The target is a DUF3168 domain-containing protein from Pseudomonadota, and the sequence shown may be one domain of it. The binding site is a largely helical surface rich in alanine and glycine, bordered by loops. The binder is a nanobody (VHH) of 117 residues, numbered sequentially along the chain rather than by an antibody scheme. All structures and effects on binding come from a prediction model's assessment of the interface, and none is measured.

Target sequence: MSAERSFHAALLAGLRAGLGAQVNAIVQGPSATAAAPYVELGELLAGDWSTKDAAGRELRSLVLIRDGSDVPDRAQALGDAAEAALSSLGPALGDWRLVSLVLIRRRLVRERPGWLVLLEHRARLLAG

Starting nanobody: QVQLQESGGGLVQPGGSLRLSCAASGSTFSDNIMGWYRQAPGKQRELVAAIFPNGNTHYADSVKGRFTISRDNAKNTVYLQMNSLKPEDTAVYYCTAISIATGKEYWGQGTQVTVSS

Predicted structure:
Amino acid sequence: MSAERSFHAALLAGLRAGLGAQVNAIVQGPSATAAAPYVELGELLAGDWSTKDAAGRELRSLVLIRDGSDVPDRAQALGDAAEAALSSLGPALGDWRLVSLVLIRRRLVRERPGWLVLLEHRARLLAG
Amino acid sequence: QVQLQESGGGLVQPGGSLRLSCAASGSTFSDNIMGWYRQAPGKQRELVAAIFPNGNTHYADSVKGRFTISRDNAKNTVYLQMNSLKPEDTAVYYCTAISIATGKEYWGQGTQVTVSS
């Protein structure tokens, strides 16, 4: 399985375990039917990160958390849960080893109605 | 593949306690996210608790402070200690394992917990 597929599976597993009790859905890409609160997996970007000794990939992921409340408290709590769940992933991801998973940016965005939390992570994976 | 077998369910009075156990067979137990779901009559399954390989735990708001999930990797077993039980906790409780490597979910057959006076 490719690094991209392995990491995508790990994202889903972690988000289900960490937030599944608190959200109505975890969807891959935009959904016209998901009811807030829900989590959306956004873009996954991939680049080479190979070393002399191993194939490697650097991945950028975007996780979107939408809540419908007029105050941001639940969206922020869900963001905290998502960060905690993702930080607990690894190190083994199938044929790949998760070397690092780093939060690059977290944003809180006012939507009408509700709130959006965006989490952008950078993952570095090596084969073996 | 992972096979899961729950035990420890039963009838208990409100305010009582139960400890559920789930024995797992198959390779890589220590690399799976282990968890408990429950399903009450007429309701959808809901996540109760999860424990990650590194020991981090997550709980549904309705059970925080009352339920504790733990794992014993040497025995390939996950536990759910349920204290201060309420009638609302009545459900079939399912042990789950989620492979971080593949995202594949494995489910036990369930154990009934009934909280009634």
């Amino acid at each position: 399985m490719s690094a991209e597929r392995s990491f995508h599976a790990a994202l889903l597993a972690g988000l289900r375990a960490g937030l599944g009790a608190q959200v109505n859905a975890i969807v891959q890409g935009p959904s016209a039917t998901a009811a807030a609160p829900y989590v959306e997996l956004g873009e996954l970007l991939a680049g080479d990160w190979s070393t002399k000794d191993a194939a490697g990939r650097e991945l950028r992921s975007l996780v979107l958390i939408r809540d419908g409340s007029d105050v941001p408290d639940r969206a922020q709590a869900l963001g905290d849960a998502a960060e905690a769940a993702l930080s607990s992933l690894g190190p083994a991801l199938g044929d790949w080893r998760l070397v690092s998973l780093v939060l690059i940016r977290r944003r809180l965005v006012r939507e009408r109605p509700g709130w959006l939390v965006l989490l952008e992570h950078r993952a570095r994976l090596l084969a073996g | 593949q992972v096979q899961l077998q729950e035990s420890g369910g039963g009838l208990v009075q409100p305010g009582g306690s139960l400890r559920l156990s789930c024995a797992a067979s198959g390779s890589t137990f220590s690399d799976n996210i282990m968890g408990w779901y429950r399903q009450a009559p007429g309701k959808q399954r809901e996540l109760v608790a999860a424990i990650f390989p590194n020991g981090n735990t997550h709980y549904a708001d309705s059970v925080k402070g009352r339920f504790t999930i733990s794992r014993d990797n040497a025995k390939n077993t996950v536990y759910l200690q349920m204290n201060s039980l309420k009638p609302e906790d009545t459900a079939v409780y399912y042990c789950t394992a989620i492979s971080i490597a593949t995202g594949k979910e494995y489910w036990g057959q369930g154990t009934q917990v009934t909280v009634s006076s």

In the starting model, the binder's Ile33 (CDR1), Leu47 (framework), and Ala50 and Phe52 (CDR2) surround target Ala17. The rest of CDR2 extends toward target Ala85 and Ser88, while Ile98 and Ile100 of CDR3 rest against target Ala13 and Ala10, respectively. Every swap is made in the template, meaning the best design so far, and judged against it.

### Design 1: N54S

With N54S in CDR2, the nanobody is predicted to bind worse. Asn54 only grazes target Ser88 in the template, and the serine variant cannot be placed reliably. So faint a contact does not explain the loss, although asparagine may help shape the CDR2 turn.

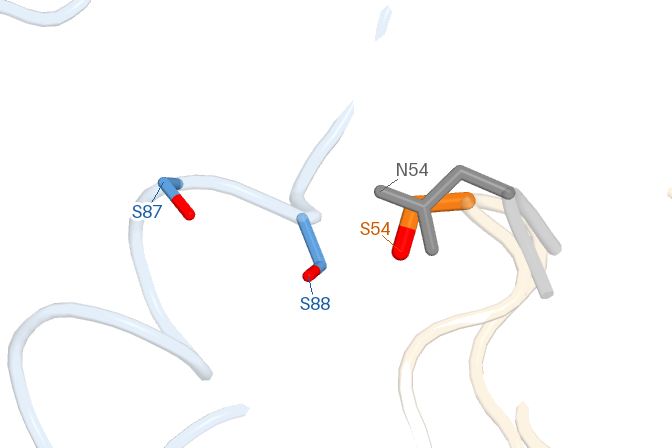
N54S beside target Ser87 and Ser88, with the variant laid onto the template's pose and, as in all close-ups, the old side chain gray, the new one orange and target residues blue. Throughout, dashed lines are the polar contacts of just the one model drawn; the text follows the consensus of the predictions, so the two can differ.

### Design 2: F52G and N56D

The modelled interface deteriorates when F52G and N56D are combined in CDR2. Phe52 covers target Gly14, Ala17, Ala85 and Ser88, and Asn56 hydrogen-bonds to Ser88. The variant has no dependable pose. Glycine removes the ring, and aspartate trades a side-chain hydrogen-bond donor for a negative charge, so either swap could be responsible.

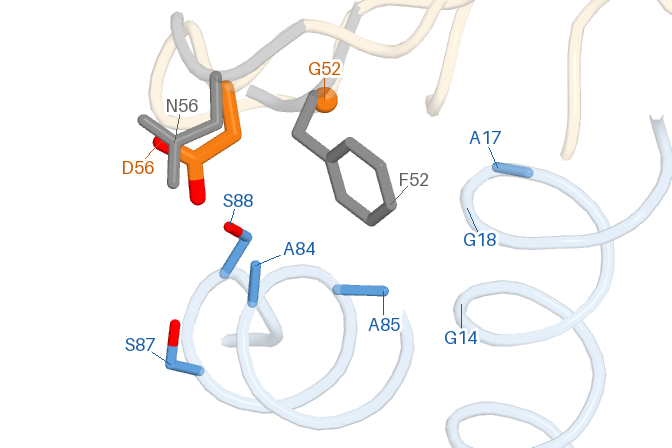
F52G and N56D laid onto the template's pose, near target Gly14, Ala17, Ala85 and Ser88.

### Design 3: G103A and K104E

G103A and K104E, both in CDR3, are together predicted to stabilize the complex greatly. Gly103 merely brushes target Ala9 and Arg16, whereas Ala103 nestles against Ala9 and Leu12 and hydrogen-bonds to Arg16 through its backbone. Position 104 makes no lasting target contact as lysine or glutamate.

The added methyl group plausibly fills a small hydrophobic space and steadies the loop, but the charge reversal could also contribute indirectly. Both swaps are carried into the new template.

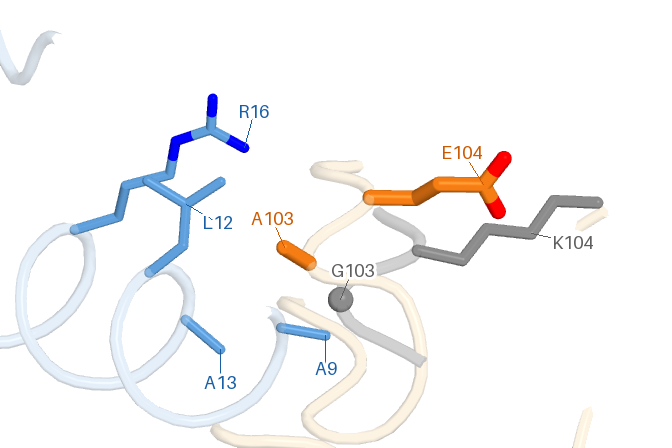
G103A and K104E, shown with target Ala9, Leu12, Ala13 and Arg16.

### Design 4: A103M

A103M is expected to give a much weaker binder. Ala103 sits close against target Ala9 and Leu12 with its backbone bonded to Arg16, and with methionine the binding mode becomes uncertain. The space probably accepts a methyl group but cannot hold a long side chain without displacing CDR3.

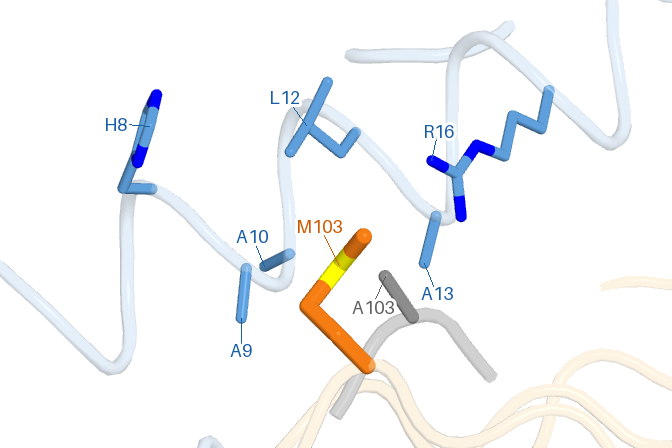
A103M beside target Ala9, Leu12 and Arg16.

### Design 5: F52S

On its own, F52S makes the modelled interface deteriorate sharply. In this template the binder's Phe52 lies against target Ala85 and Ser88, and the serine variant finds no convincing placement. Because these target side chains are short, the binder probably has to supply the bulk that closes the interface, which a small polar residue cannot do.

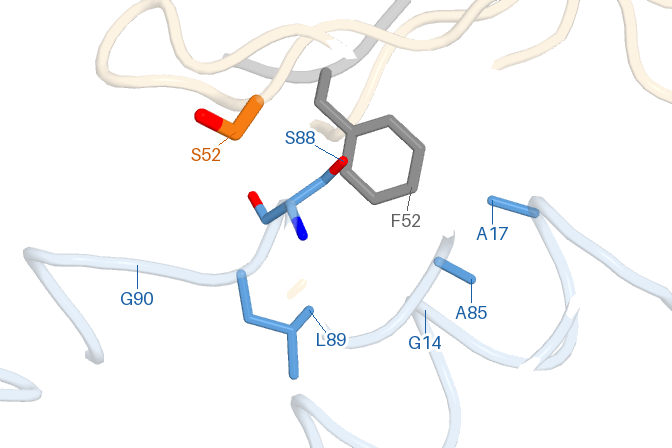
F52S with target Gly14, Ala17, Ala85 and Ser88.

### Design 6: I33N and S99I

The pairing of I33N in CDR1 with S99I in CDR3 is predicted to bind far worse. Ile33 makes nonpolar contact with target Ala13 and Ala17, while Ser99 only skims Ala13. No trustworthy complex emerges for the variant. An amide would be poorly satisfied against alanine methyl groups, and a branched residue at 99 might disturb the loop, but the effects are not separated.

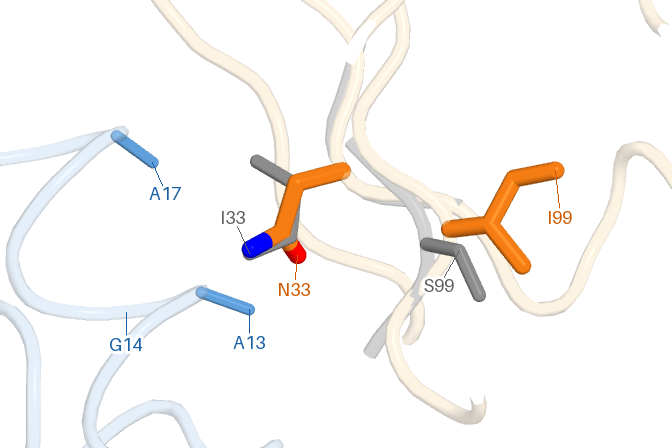
I33N and S99I laid onto the template's pose, opposite target Ala13, Gly14 and Ala17.

### Design 7: H58N

With the CDR2 swap H58N, the modelled interface improves substantially. His58 touches target Ala84 and hydrogen-bonds to Ser88 in the template. Asn58 instead rests against Gly18 and forms hydrogen bonds with the backbone of Ala17 and Gly18, as well as with Gln22. A helix end leaves backbone groups exposed, and a compact amide seems well suited to pairing with them.

The surrounding contacts shift too. The binder's Leu47 gains contact with target Ala17, Asn54 bonds to Ser88, and the backbone of Tyr59 bonds to Gln22, while Ala103 loses touch with Leu12. H58N joins the template.

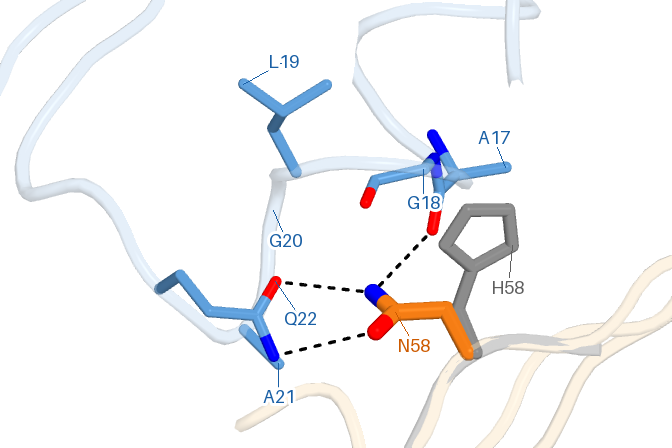
H58N near target Ala17, Gly18 and Gln22, with the old binder laid onto the new pose.

### Design 8: F52R

F52R is predicted to destabilize the complex severely. The ring of Phe52 now spans target Gly14, Ala17, Gly18, Ala85 and Ser88, and the arginine variant has no well-defined pose. Arginine is large, but this patch offers no acidic partner for its charge, suggesting that size alone is insufficient.

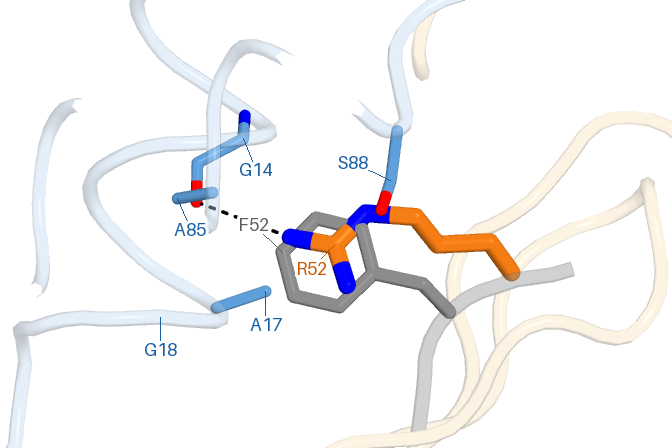
F52R facing target Gly14, Ala17, Gly18, Ala85 and Ser88.

### Design 9: I98L and E105L

A nanobody carrying I98L and E105L in CDR3 is expected to be a stronger binder. Leu98 keeps the contact that isoleucine makes with target Ala13. Glu105 forms a salt bridge with target Arg16, whereas Leu105 has no persistent target contact.

The contacts do not account for the gain, which could reflect a better fit at 98 or a change in loop conformation. The salt bridge is evidently dispensable in this combination. Both swaps pass into the template.

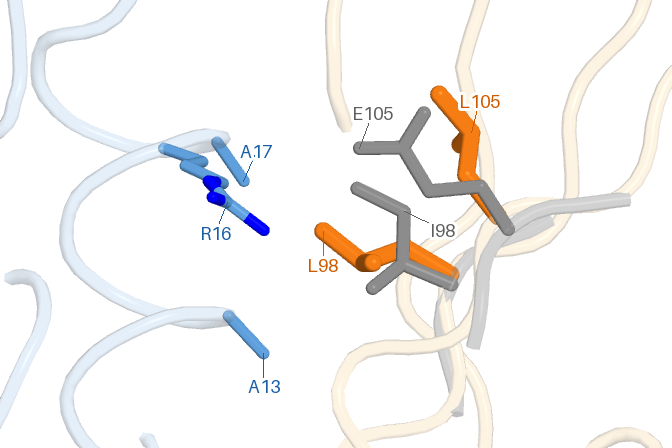
I98L and E105L with target Ala13, Arg16 and Ala17.

### Design 10: I33V and N58L

Combining I33V with N58L causes the modelled interface to deteriorate markedly, leaving the pose unresolved. Valine shortens the side chain that meets target Ala13 and Ala17. Leucine is close to asparagine in size but cannot reproduce its hydrogen bonds to Gln22 and the backbone of Ala17 and Gly18. Losing those bonds is a likely cause, although the valine may share responsibility.

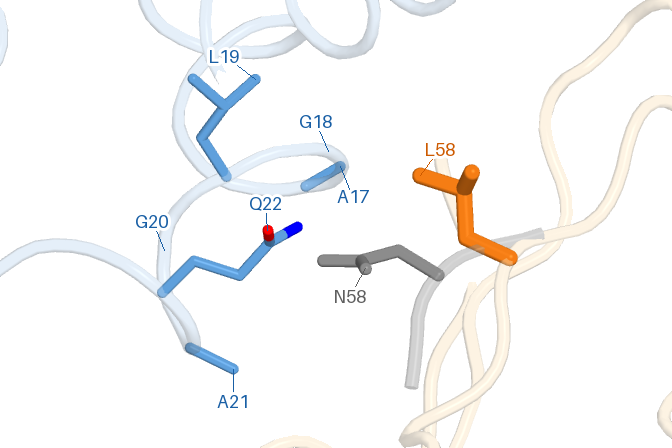
N58L beside target Ala17, Gly18 and Gln22.

### Design 11: N58K and I100W

The design with N58K and I100W is predicted to bind much worse. In the template, Asn58 bonds to the target's helix end and Gln22, and Ile100 lies against target Ala10, with which it shares a backbone-to-backbone hydrogen bond. The variant cannot be positioned with confidence. Lysine may be too long for the asparagine's bonding geometry, and tryptophan may hold the backbones apart. Neither is tested alone.

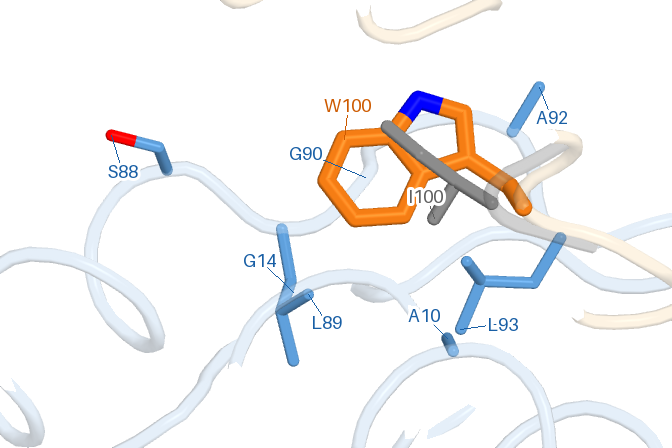
I100W among target Ala10, Gly14, Leu89 and Leu93.

### Design 12: F52Q and S99W

Together, F52Q and S99W are predicted to destabilize the complex heavily, and no reliable arrangement is found. Glutamine puts a flexible polar group where Phe52 covers the target's glycine and alanine patch. Tryptophan adds considerable bulk where Ser99 just reaches target Ala13. The loss is consistent with the other replacements of Phe52, so it says little about position 99.

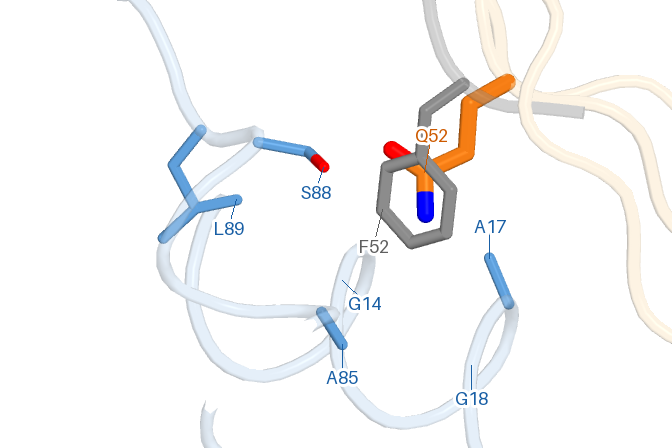
F52Q opposite target Gly14, Ala17, Gly18, Ala85 and Ser88.

### Design 13: I33T and A50M

I33T with A50M yields what is expected to be a far weaker binder. The binder's Ile33 and Ala50 both meet target Ala17, and Ile33 also reaches Ala13. With the swaps, the model settles on no clear pose. Threonine is smaller and more polar than isoleucine, while methionine may crowd Ala17, and either could upset the close fit.

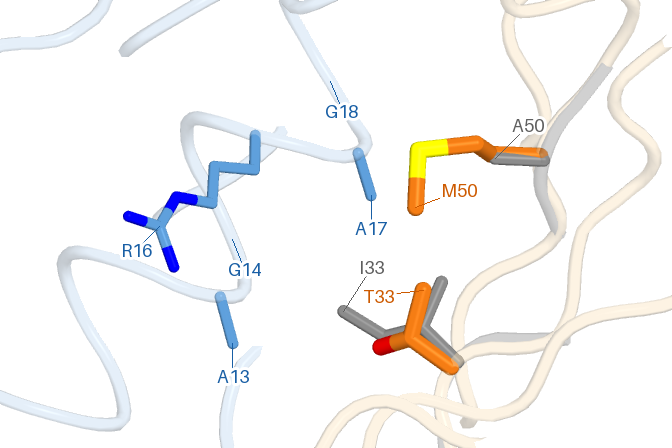
I33T and A50M laid onto the template's pose, around target Ala13 and Ala17.

### Design 14: F52L

After the single swap F52L, the modelled interface deteriorates greatly. The contacts of Phe52 with target Gly14, Ala17, Gly18, Ala85 and Ser88 give way to an uncertain placement. Leucine preserves hydrophobicity, so the result suggests that shape matters too: a branched side chain cannot lie along this surface as a broad, flat ring does.

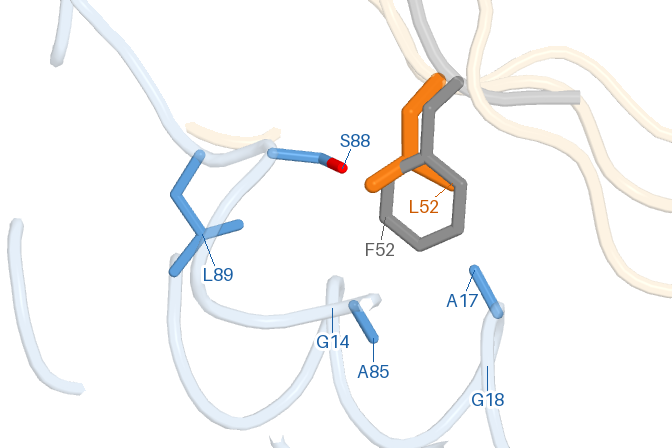
F52L with target Gly14, Ala17, Gly18, Ala85 and Ser88.

### Design 15: L98Y and A101L

The CDR3 swaps L98Y and A101L are predicted to make the nanobody bind far worse. Tyr98 extends the leucine's contact with target Ala13 to Arg16 and Ala17. Ala101 rests against target Leu93, but Leu101 makes only glancing contact with Met1, Ala9 and Gly94.

The binder's Ile100 shifts to Leu93, giving up both its packing and its backbone hydrogen bond with Ala10, while the backbone of Ala103 gains a bond to Arg16. One or both larger side chains appear to push CDR3 out of position, at a cost the new contacts do not repay.

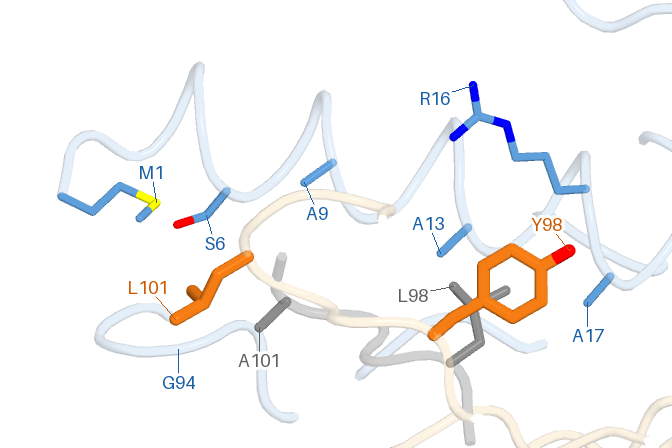
L98Y and A101L with target Met1, Ala9, Ala13, Arg16, Ala17 and Gly94.

### Design 16: I33V and F52L

When I33V accompanies F52L, the pair is predicted to destabilize the complex strongly. Both swaps trim side chains that meet target Ala17, and the variant lacks a credible pose. F52L alone already produces a large predicted loss, so valine at 33 fails to rescue it, and its own effect remains unknown.

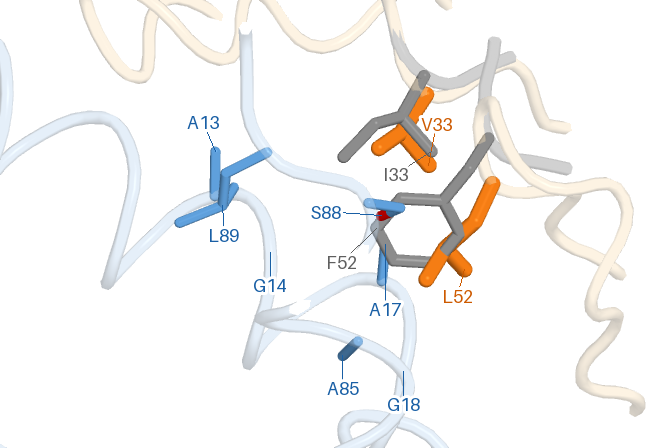
I33V and F52L near target Ala13, Gly14, Ala17, Ala85 and Ser88.

### Design 17: F52M

With F52M, the nanobody is expected to be a much weaker binder. Phe52 bridges the target helices from Gly14, Ala17 and Gly18 to Ala85 and Ser88, whereas the methionine variant has no assured binding mode. Methionine is nonpolar and fairly large, but also narrow and flexible, which again points to the value of a rigid, flat ring.

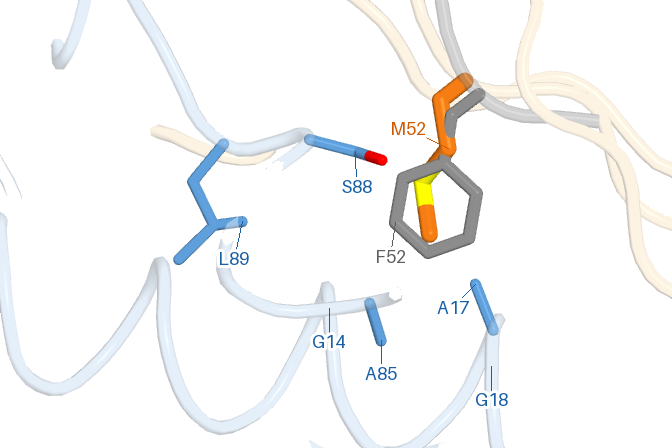
F52M against target Gly14, Ala17, Gly18, Ala85 and Ser88.

### The best design and what the target favors

Design 9 is the best overall, carrying H58N, I98L, G103A, K104E and E105L. Its interface is modelled with confidence, and it is predicted to bind far better than the starting nanobody.

Final nanobody: QVQLQESGGGLVQPGGSLRLSCAASGSTFSDNIMGWYRQAPGKQRELVAAIFPNGNTNYADSVKGRFTISRDNAKNTVYLQMNSLKPEDTAVYYCTALSIATAELYWGQGTQVTVSS

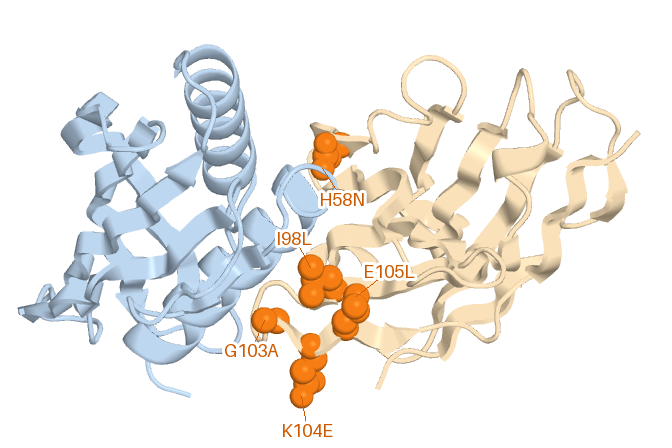
The whole final complex, with the target pale blue, the binder pale orange and the side chains that differ from the start as orange spheres.

The predictions favor close nonpolar coverage of the target's small helical residues. The binder's Phe52 is the clearest requirement: serine, arginine, leucine and methionine each fare much worse as single swaps, although other aromatic residues are untested. Ile33, Leu47 and Ala50 complete the enclosure of target Ala17 and are best retained, with the caveat that positions 33 and 50 are changed only in pairs and Leu47 not at all.

At the polar margins, the models favor compact amides. Binder Asn58 engages target Gln22 and the backbone of Ala17 and Gly18, supported by the bond from the Tyr59 backbone to Gln22. Asn54 and Asn56 bond to target Ser88, and Asn56 also reaches the backbone of Ala84.

In CDR3, the predictions favor modest hydrophobic side chains: Leu98 against target Ala13, Ile100 against Ala10 with its backbone bond intact, Ala101 against Leu93, and Ala103 against Ala9 and Leu12. A salt bridge to target Arg16 appears unnecessary. The changes to avoid, on these predictions, are removing the ring at 52, giving up the amides at 54 and 58, and adding bulk where CDR3 already lies close to the target.